Substitutions in a nanobody directed against Parachela heart fatty acid-binding protein

Target, heart fatty acid-binding protein from Parachela: MADITGKYSLESSENFDEYMQSIGVGFLKRKAASALSTAVVDITKTGPDAYVLKTTTTLKTTELPFVLNKEVPETTIDGREVKALFTLDGNILKQKQTGADGFESTIDREFTPTGLIATLYHKNVTAVRKYKKV

Starting nanobody (numbered sequentially, like the target): QVQLQESGGGVVGPGGSLRLACAFSGRTISPDVAAWFRQTPGEERDFVAAIAWTGGSTSYGDFVEGRFTITRDNAKNTVNLQMNFLKPEDTADYYCAAVNFDDPDVGLEYWGQGTQVTVSS

Here is the predicted structure of the unmutated complex.
């Protein structure tokens, strides 16, 4: 099983404003996120298949405990309530979010020796955020 | 629930200065982020400046070029924009805006009514 634990700092972001717009994030929240755009992801292991995903930005810190293959409630950093299902496919941690009114989004995190690449999907919109392991 | 009131707009010559202020009132006094935007006739709102209320990190639109400074006053619940070396291109309606990321309505954002800045040659 790939070791996904570690601390990762955002280096680049592509198409993220479009992804946020696609999922319904308001104009001001999108501009604030773009303007104040530091992000650190910290993944720690708490059990055999259990982890905490901590995301720290200029604006807010969130913590999401999860267990692989088990649906957990999630409040996203922008305030959306969803159910999250995390699965691990090789070196890719896949997060599927489902919510009200048929909301569905996927975040795939590919872990490499030097960092991670997060790919965010909603409908036909794809965003990529690249992080360096620190 | 949150009310924003801008003040300080007016008419100034090129190279002049103005100080805009935005007062917050309502249920949630301290937003997560406060910002200034501007809008010229026929165009979309343009980002001017933002400040994270906790920690005080700031960001500016490229056109600012170091001429504007955003500050906050937690005791007075205000955010201010000091505008120096004003150019005719800075003529616009300036809007104060705020957001709380903990609000369950993810599309909810708060805007003031705007204050006009006119830089006449």
């Amino acid at each position: 099983m790939a070791d996904i634990t570690g601390k990762y700092s955002l280096e680049s972001s592509e198409n993220f404003d479009e992804y946020m717009q696609s999922i319904g994030v308001g104009f001001l929240k999108r501009k604030a996120a773009s303007a104040l755009s530091t992000a650190v992801v910290d993944i720690t292991k708490t059990g055999p298949d259990a982890y905490v995903l901590k995301t720290t930005t200029t604006l807010k810190t969130t913590e999401l405990p999860f267990v692989l293959n088990k649906e957990v409630p999630e409040t996203t950093i922008d305030g959306r309530e969803v159910k999250a299902l995390f699965t691990l496919d090789g070196n890719i941690l896949k997060q599927k979010q489902t919510g009200a009114d048929g909301f569905e989004s996927t975040i795939d995190r590919e872990f490499t020796p030097t960092g991670l690449i997060a790919t965010l999907y909603h409908k036909n919109v794809t965003a990529v955020r690249k992080y360096k392991k620190v | 629930q949150v009310q924003l009131q801008e003040s300080g707009g007016g008419v100034v010559g090129p190279g002049g200065s103005l100080r805009l202020a935005c007062a917050f009132s309502g249920r949630t006094i301290s937003p997560d982020v406060a910002a200034w935007f501007r809008q010229t006739p026929g165009e979309e709102r343009d980002f001017v400046a933002a400040i994270a209320w906790t920690g005080g990190s700031t960001s500016y639109g490229d056109f600012v070029e170091g001429r504007f400074t955003i500050t906050r006053d937690n005791a007075k619940n205000t955010v201010n924009l000091q505008m120096n070396f004003l150019k005719p291109e800075d003529t616009a309606d300036y809007y104060c805006a705020a957001v709380n990321f903990d609000d369950p309505d993810v599309g909810l954002e708060y805007w003031g009514q705007g204050t006009q800045v006119t830089v006449s040659s």

All structures and binding effects described here are computed predictions rather than measurements.

(1) The mutant p.Val33Ile/p.Phe101Lys/p.Val106Glu is predicted to destabilize the complex relative to the starting design. In CDR1, Val33 lies against target Ala32, Leu36 and Leu59, whereas Ile33 retains only Leu59. In CDR3, Phe101 rests on target Lys29 and Leu59, but Lys101 finds no lasting partner. The pose shifts, and Glu106 forms a salt bridge with target Lys60 while binder Asp102 loses its own. The new charge pair thus only replaces an old one, and the lost hydrophobic contact plausibly explains the deficit.

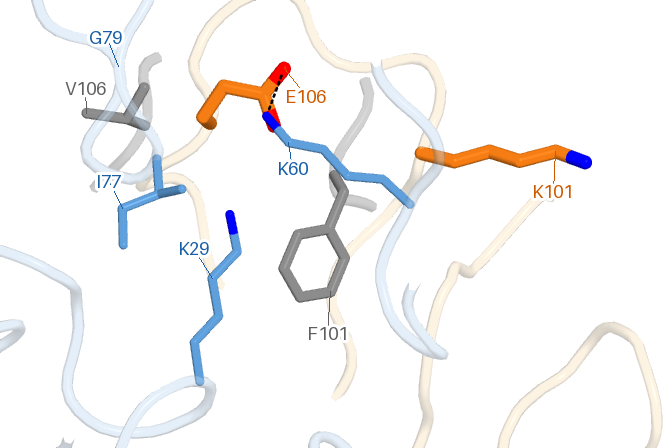
p.Val106Glu and p.Phe101Lys near target Lys29, Lys60, Ile77 and Gly79, with the old binder overlaid on the new pose (old side chains gray, new orange, target residues blue). These views use one predicted model apiece and draw its polar contacts as dashes; the text goes by what most predictions agree on, which may be fewer bonds.

(2) Substitution p.Gly107Trp in CDR3 underperforms in silico. Gly107 grazes target loop residue Gly26, and the mutant cannot be placed reliably on the target. An indole ring may be too bulky where the two backbones approach.

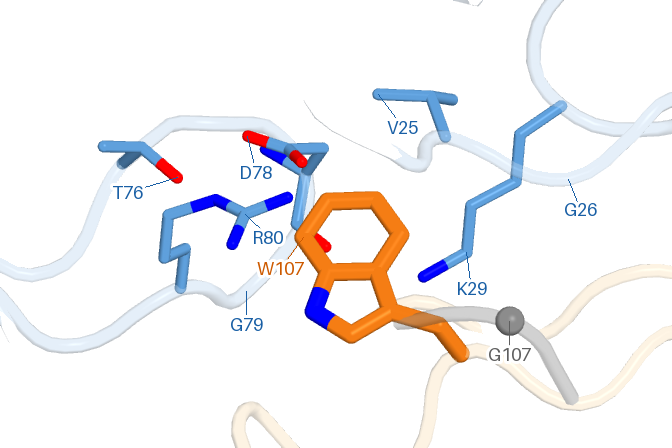
p.Gly107Trp overlaid on the earlier pose, near target Val25, Gly26, Lys29 and Asp78.

(3) The CDR3 pair p.Pro104Ile/p.Leu108Phe is predicted to be neutral. Neither original residue engages the target consistently. Ile104 only brushes target Gly79 and Phe108 remains unengaged, so these hydrophobic groups apparently find little to bury against.

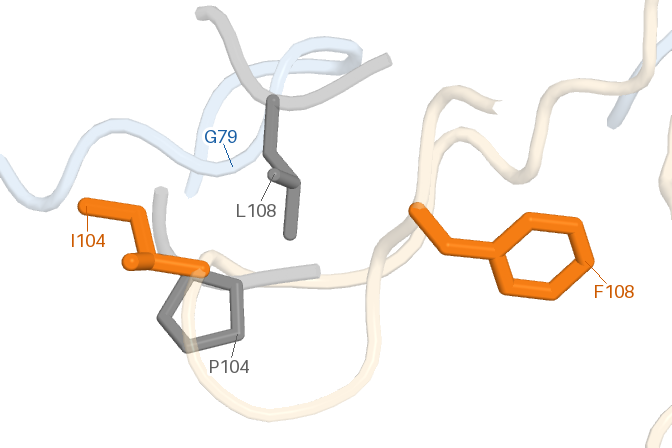
p.Pro104Ile and p.Leu108Phe with target Gly79.

(4) With p.Glu109Asp in CDR3, predicted stability is essentially unchanged. Both acids hydrogen-bond to the backbone of target Phe27 and Leu28 and touch Leu28. These residues begin a helix, where free backbone amides typically welcome a carboxylate, and the shorter side chain still reaches them.

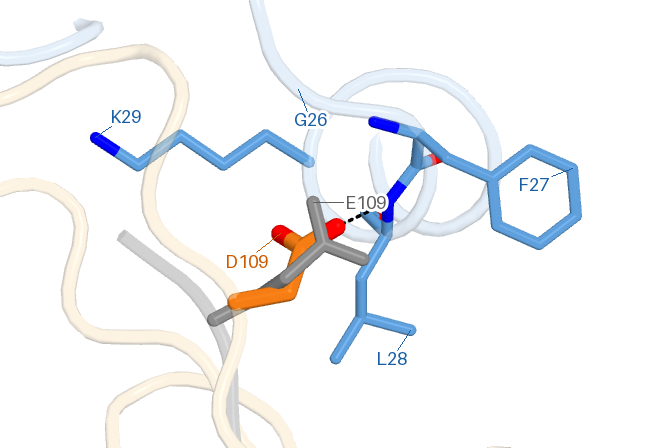
p.Glu109Asp beside target Gly26, Phe27, Leu28 and Lys29.

(5) At the same position, p.Glu109Tyr is predicted to be deleterious. Tyrosine keeps the Leu28 contact and the hydrogen bond to target Phe27, but loses the bond to the Leu28 backbone. Binder Trp111 also leaves Phe27, and a new backbone hydrogen bond from binder Asp103 to target Lys29 does not appear to compensate. A carboxylate probably caps this helix better than a phenol does.

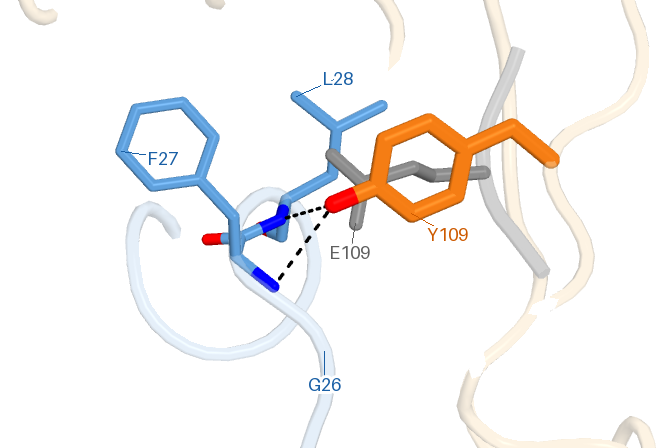
p.Glu109Tyr beside target Gly26, Phe27 and Leu28.

(6) The mutant p.Ser59Val/p.Phe101Ser underperforms severely in silico. It yields no trustworthy binding mode. Valine lacks the hydroxyl with which CDR2 Ser59 bonds to the backbone of target Ala35, and serine lacks the ring that Phe101 lays against target Lys29 and Leu59. Either loss could be responsible.

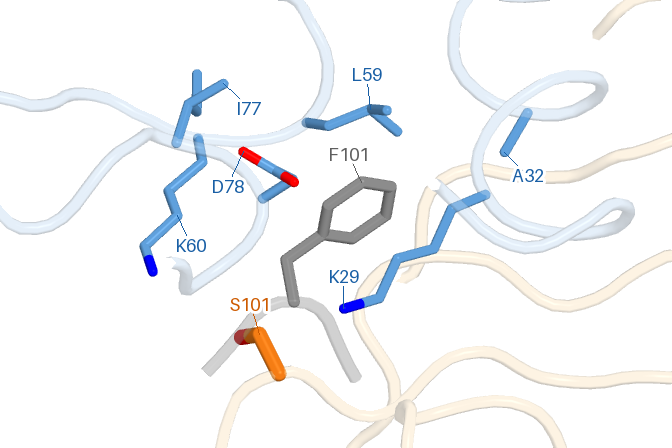
p.Phe101Ser overlaid on the earlier pose, near target Lys29, Ala32, Leu59 and Lys60.

(7) The combination p.Ser57Thr/p.Asp102Asn/p.Glu109Asp is predicted to stabilize the complex and replaces the starting design as the running best. In CDR2, Thr57 settles against target Thr58, which serine only skims. Asn102 gives up the salt bridge to target Lys60 but stays against it and gains a main-chain hydrogen bond with target Ile77. Binder Asp32 takes over the salt bridge, and Phe101 reaches Ile77. Asp109 preserves its predecessor's contacts and is neutral alone, so the gain probably involves the other substitutions.

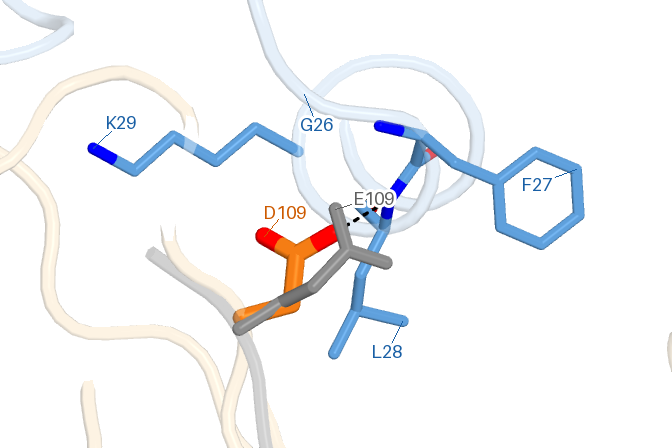
p.Glu109Asp with target Gly26, Phe27, Leu28 and Lys29.

(8) Substitution p.Val99Ala in CDR3 outperforms the running best in silico and is carried forward. Alanine still contacts target Leu28 and Lys29. Binder Val106 gains target Val25 and Asp78 and a main-chain hydrogen bond with Gly26, although Val33 loses target Leu36 and Phe101 loses Ile77. The smaller side chain may let CDR3 settle closer to the target loop preceding the helix.

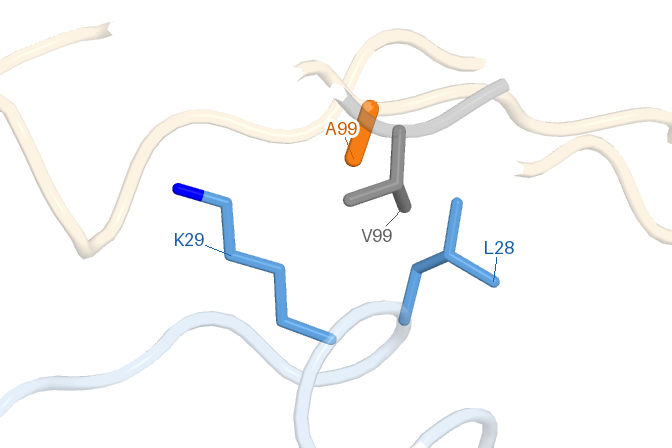
p.Val99Ala against target Leu28 and Lys29.

(9) The pair p.Ser59Met/p.Phe101Asn is predicted to be strongly deleterious. No dependable pose emerges. In the running best, Ser59 bonds to target Ala35 and touches Leu36, while Phe101 contacts target Lys29, Leu59 and Lys60. As in mutant 6, the hydroxyl and the ring disappear together, so their contributions cannot be separated.

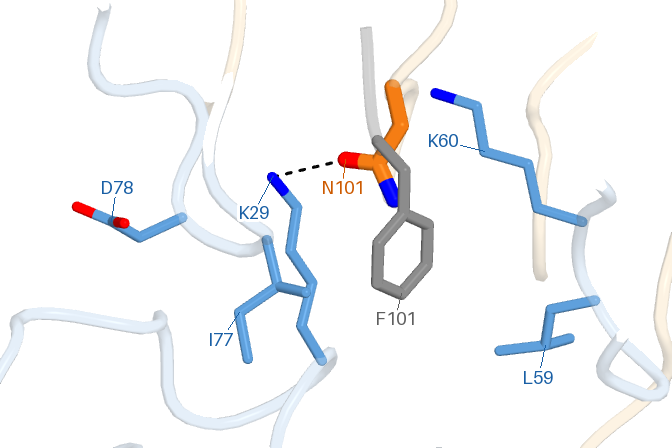
p.Phe101Asn with target Lys29, Leu59, Lys60, Ile77 and Asp78.

(10) For p.Asn102Trp, the prediction is about level with the running best. Asn102 by now only grazes target Lys60, whereas tryptophan spreads over Lys60, Thr62, Thr76 and Ile77 and forms a main-chain hydrogen bond with Ile77. However, binder Val106 loses the contacts it gained in mutant 8. The gains and losses seem to cancel, and asparagine is kept.

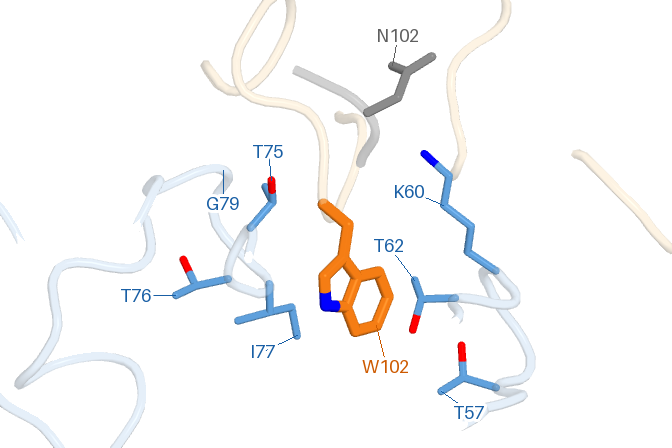
p.Asn102Trp near target Lys60, Thr62, Thr76 and Ile77, with the old binder overlaid on the new pose.

(11) The mutant p.Ile51Val/p.Ala99Ile is predicted to destabilize the complex markedly. CDR2 position 51 loses a marginal contact with target Leu36. Ile99 touches target Leu28 and Lys29 as alanine does, and some contacts are even gained elsewhere, so the contacts do not explain the decline. Crowding by a branched residue at 99 would agree with mutant 8, but that substitution is not isolated here.

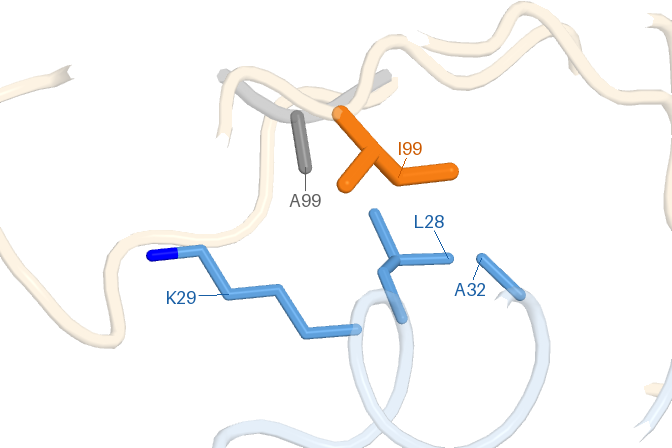
p.Ala99Ile near target Leu28, Lys29 and Ala32.

(12) The pair p.Asp32His/p.Gly107Ser is predicted to be beneficial and becomes the running best. CDR1 Asp32, at this stage only skimming target Leu59, gives way to a histidine that rests against target Lys60. Ser107 keeps glycine's main-chain hydrogen bond with target Gly24, suggesting room for a small side chain where tryptophan fares poorly. Binder Asn102 gains a hydrogen bond to Lys60, and Val106 a backbone bond to target Lys29. Neither substitution can be credited alone.

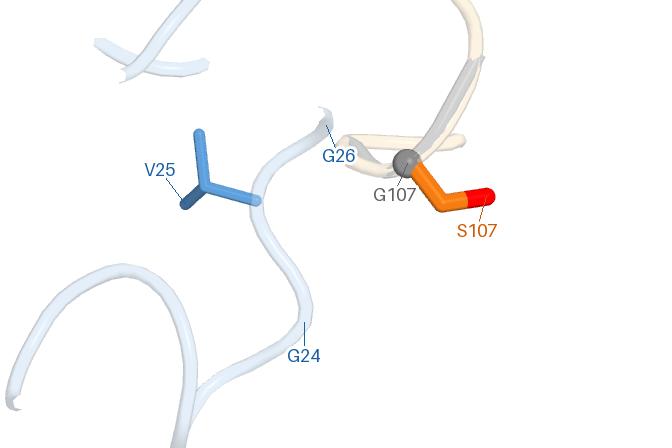
p.Gly107Ser beside target Gly24, Val25 and Gly26.

(13) The mutant p.Pro31Leu/p.Thr58Ala outperforms the running best in silico, and both substitutions are retained. CDR1 position 31 has no persistent target contact before or after, and CDR2 position 58 remains at the fringe of target Leu36. Binder Thr57 loses its contact with Leu36. The contacts do not account for the gain, which might reflect loop conformation.

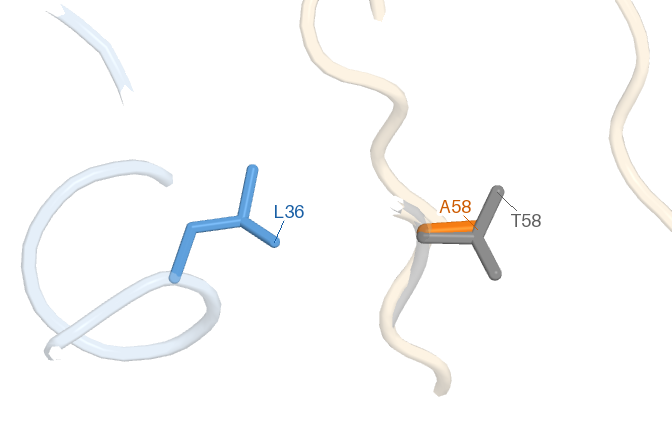
p.Thr58Ala in the binder, near target Leu36.

(14) In CDR3, p.Phe101Trp/p.Asp103Thr underperforms by a wide margin in silico. Tryptophan retains target Lys29 and Leu59, adds Ala33 and Asp78, and bonds to the Ile77 backbone. It forfeits the backbone hydrogen bonds of Phe101 with target Lys60 and Gly79, and binder His32 leaves Lys60. Position 103 stays peripheral. The larger ring may displace the loop, although removing a negative charge near target Lys29 could also matter.

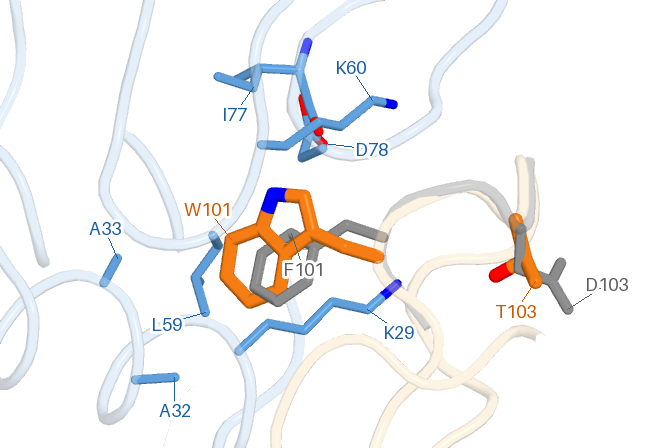
p.Phe101Trp and p.Asp103Thr among target Lys29, Ala33, Leu59, Lys60, Ile77 and Asp78.

(15) Substitution p.Val106Pro is predicted to be neutral and is not adopted. Proline keeps the contacts with target Gly24, Val25 and Asp78 and the backbone hydrogen bonds with Gly26 and Lys29, losing only Arg80. Because those bonds use the binder's main chain, either compact nonpolar residue seems able to serve.

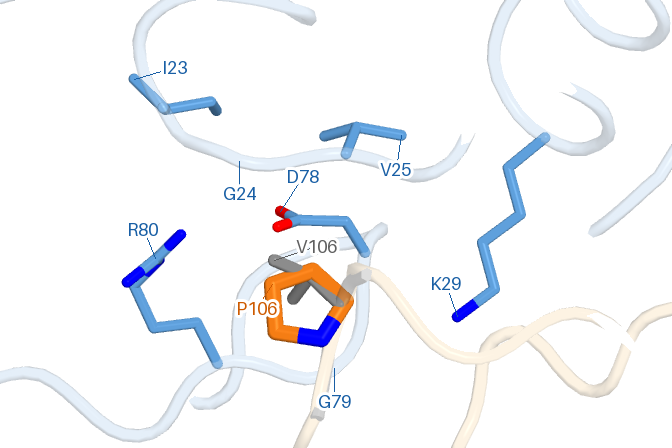
p.Val106Pro among target Gly24, Val25, Lys29, Asp78 and Arg80.

(16) A large predicted destabilization accompanies p.Ala52Met/p.Asn100Gln. In CDR2, Met52 presses against target Leu36, Thr58 and Leu59, which alanine only brushes, while Gln100 preserves the CDR3 backbone bond to target Lys29. Binder Val33 loses Leu59, and both His32 and the Phe101 backbone disengage from target Lys60. Methionine may wedge the neighbouring loops away, though glutamine's share is unknown.

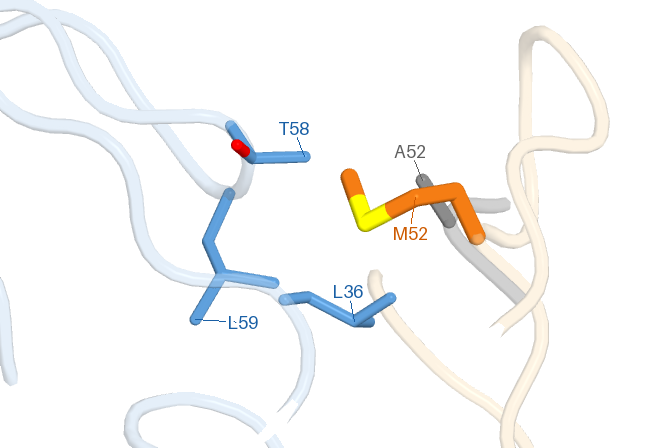
p.Ala52Met against target Leu36, Thr58 and Leu59.

(17) The mutant p.Ala58Trp/p.Ala99Trp/p.Phe101Asn is predicted to be severely deleterious. Its placement on the target is unreliable. Trp99 puts a large ring where alanine fits against target Leu28 and Lys29, Asn101 removes the aromatic contact with target Lys29 and Leu59, and Trp58 adds bulk near target Leu36. Any of these could contribute.

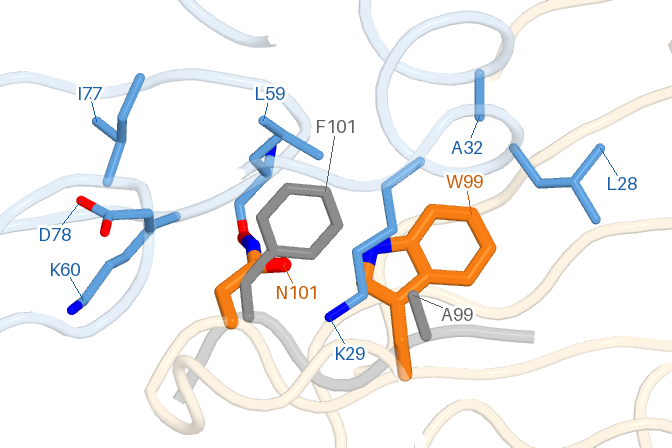
p.Phe101Asn and p.Ala99Trp near target Leu28, Lys29, Ala32, Leu59 and Lys60.

The best design overall is mutant 13, which carries p.Pro31Leu/p.Asp32His/p.Ser57Thr/p.Thr58Ala/p.Val99Ala/p.Asp102Asn/p.Gly107Ser/p.Glu109Asp. It has a confidently modelled interface and far outperforms the starting design in silico.

Final nanobody: QVQLQESGGGVVGPGGSLRLACAFSGRTISLHVAAWFRQTPGEERDFVAAIAWTGGTASYGDFVEGRFTITRDNAKNTVNLQMNFLKPEDTADYYCAAANFNDPDVSLDYWGQGTQVTVSS

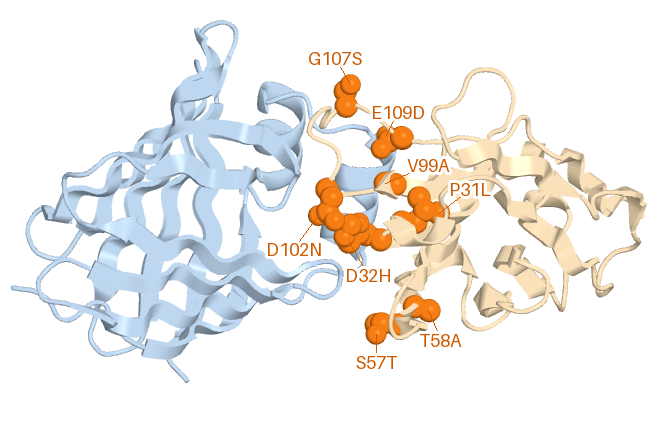
The final complex, with the target pale blue, the binder pale orange and side chains that differ from the start as orange spheres.

The predictions favor a binder that covers the target helix from Phe27 to Ala35 with largely hydrophobic surface. Framework Phe37, Arg45, Phe47 and Trp111, with CDR3 Ala97, provide this cover, although none is varied here. The helix start suits an acid at binder position 109, either Asp or Glu, and position 99 does best as alanine. Phenylalanine is favored at 101, between target Lys29 and Leu59, and serine at 59, bonded to the Ala35 backbone. Every mutant replacing either one underperforms, though always with other substitutions present. Val or Pro at 106 and Gly or Ser at 107 suit the main-chain pairing with target Gly24 to Gly26. Target Lys60 needs no salt bridge, as His32, Asn102 and the Phe101 backbone engage it in the final model.

The predictions disfavor tryptophan at binder position 107, tyrosine at 109 and, less certainly, added bulk at 52, 99 and 101. Extra contact area offers no predicted advantage when it comes at the cost of CDR3's backbone hydrogen bonds.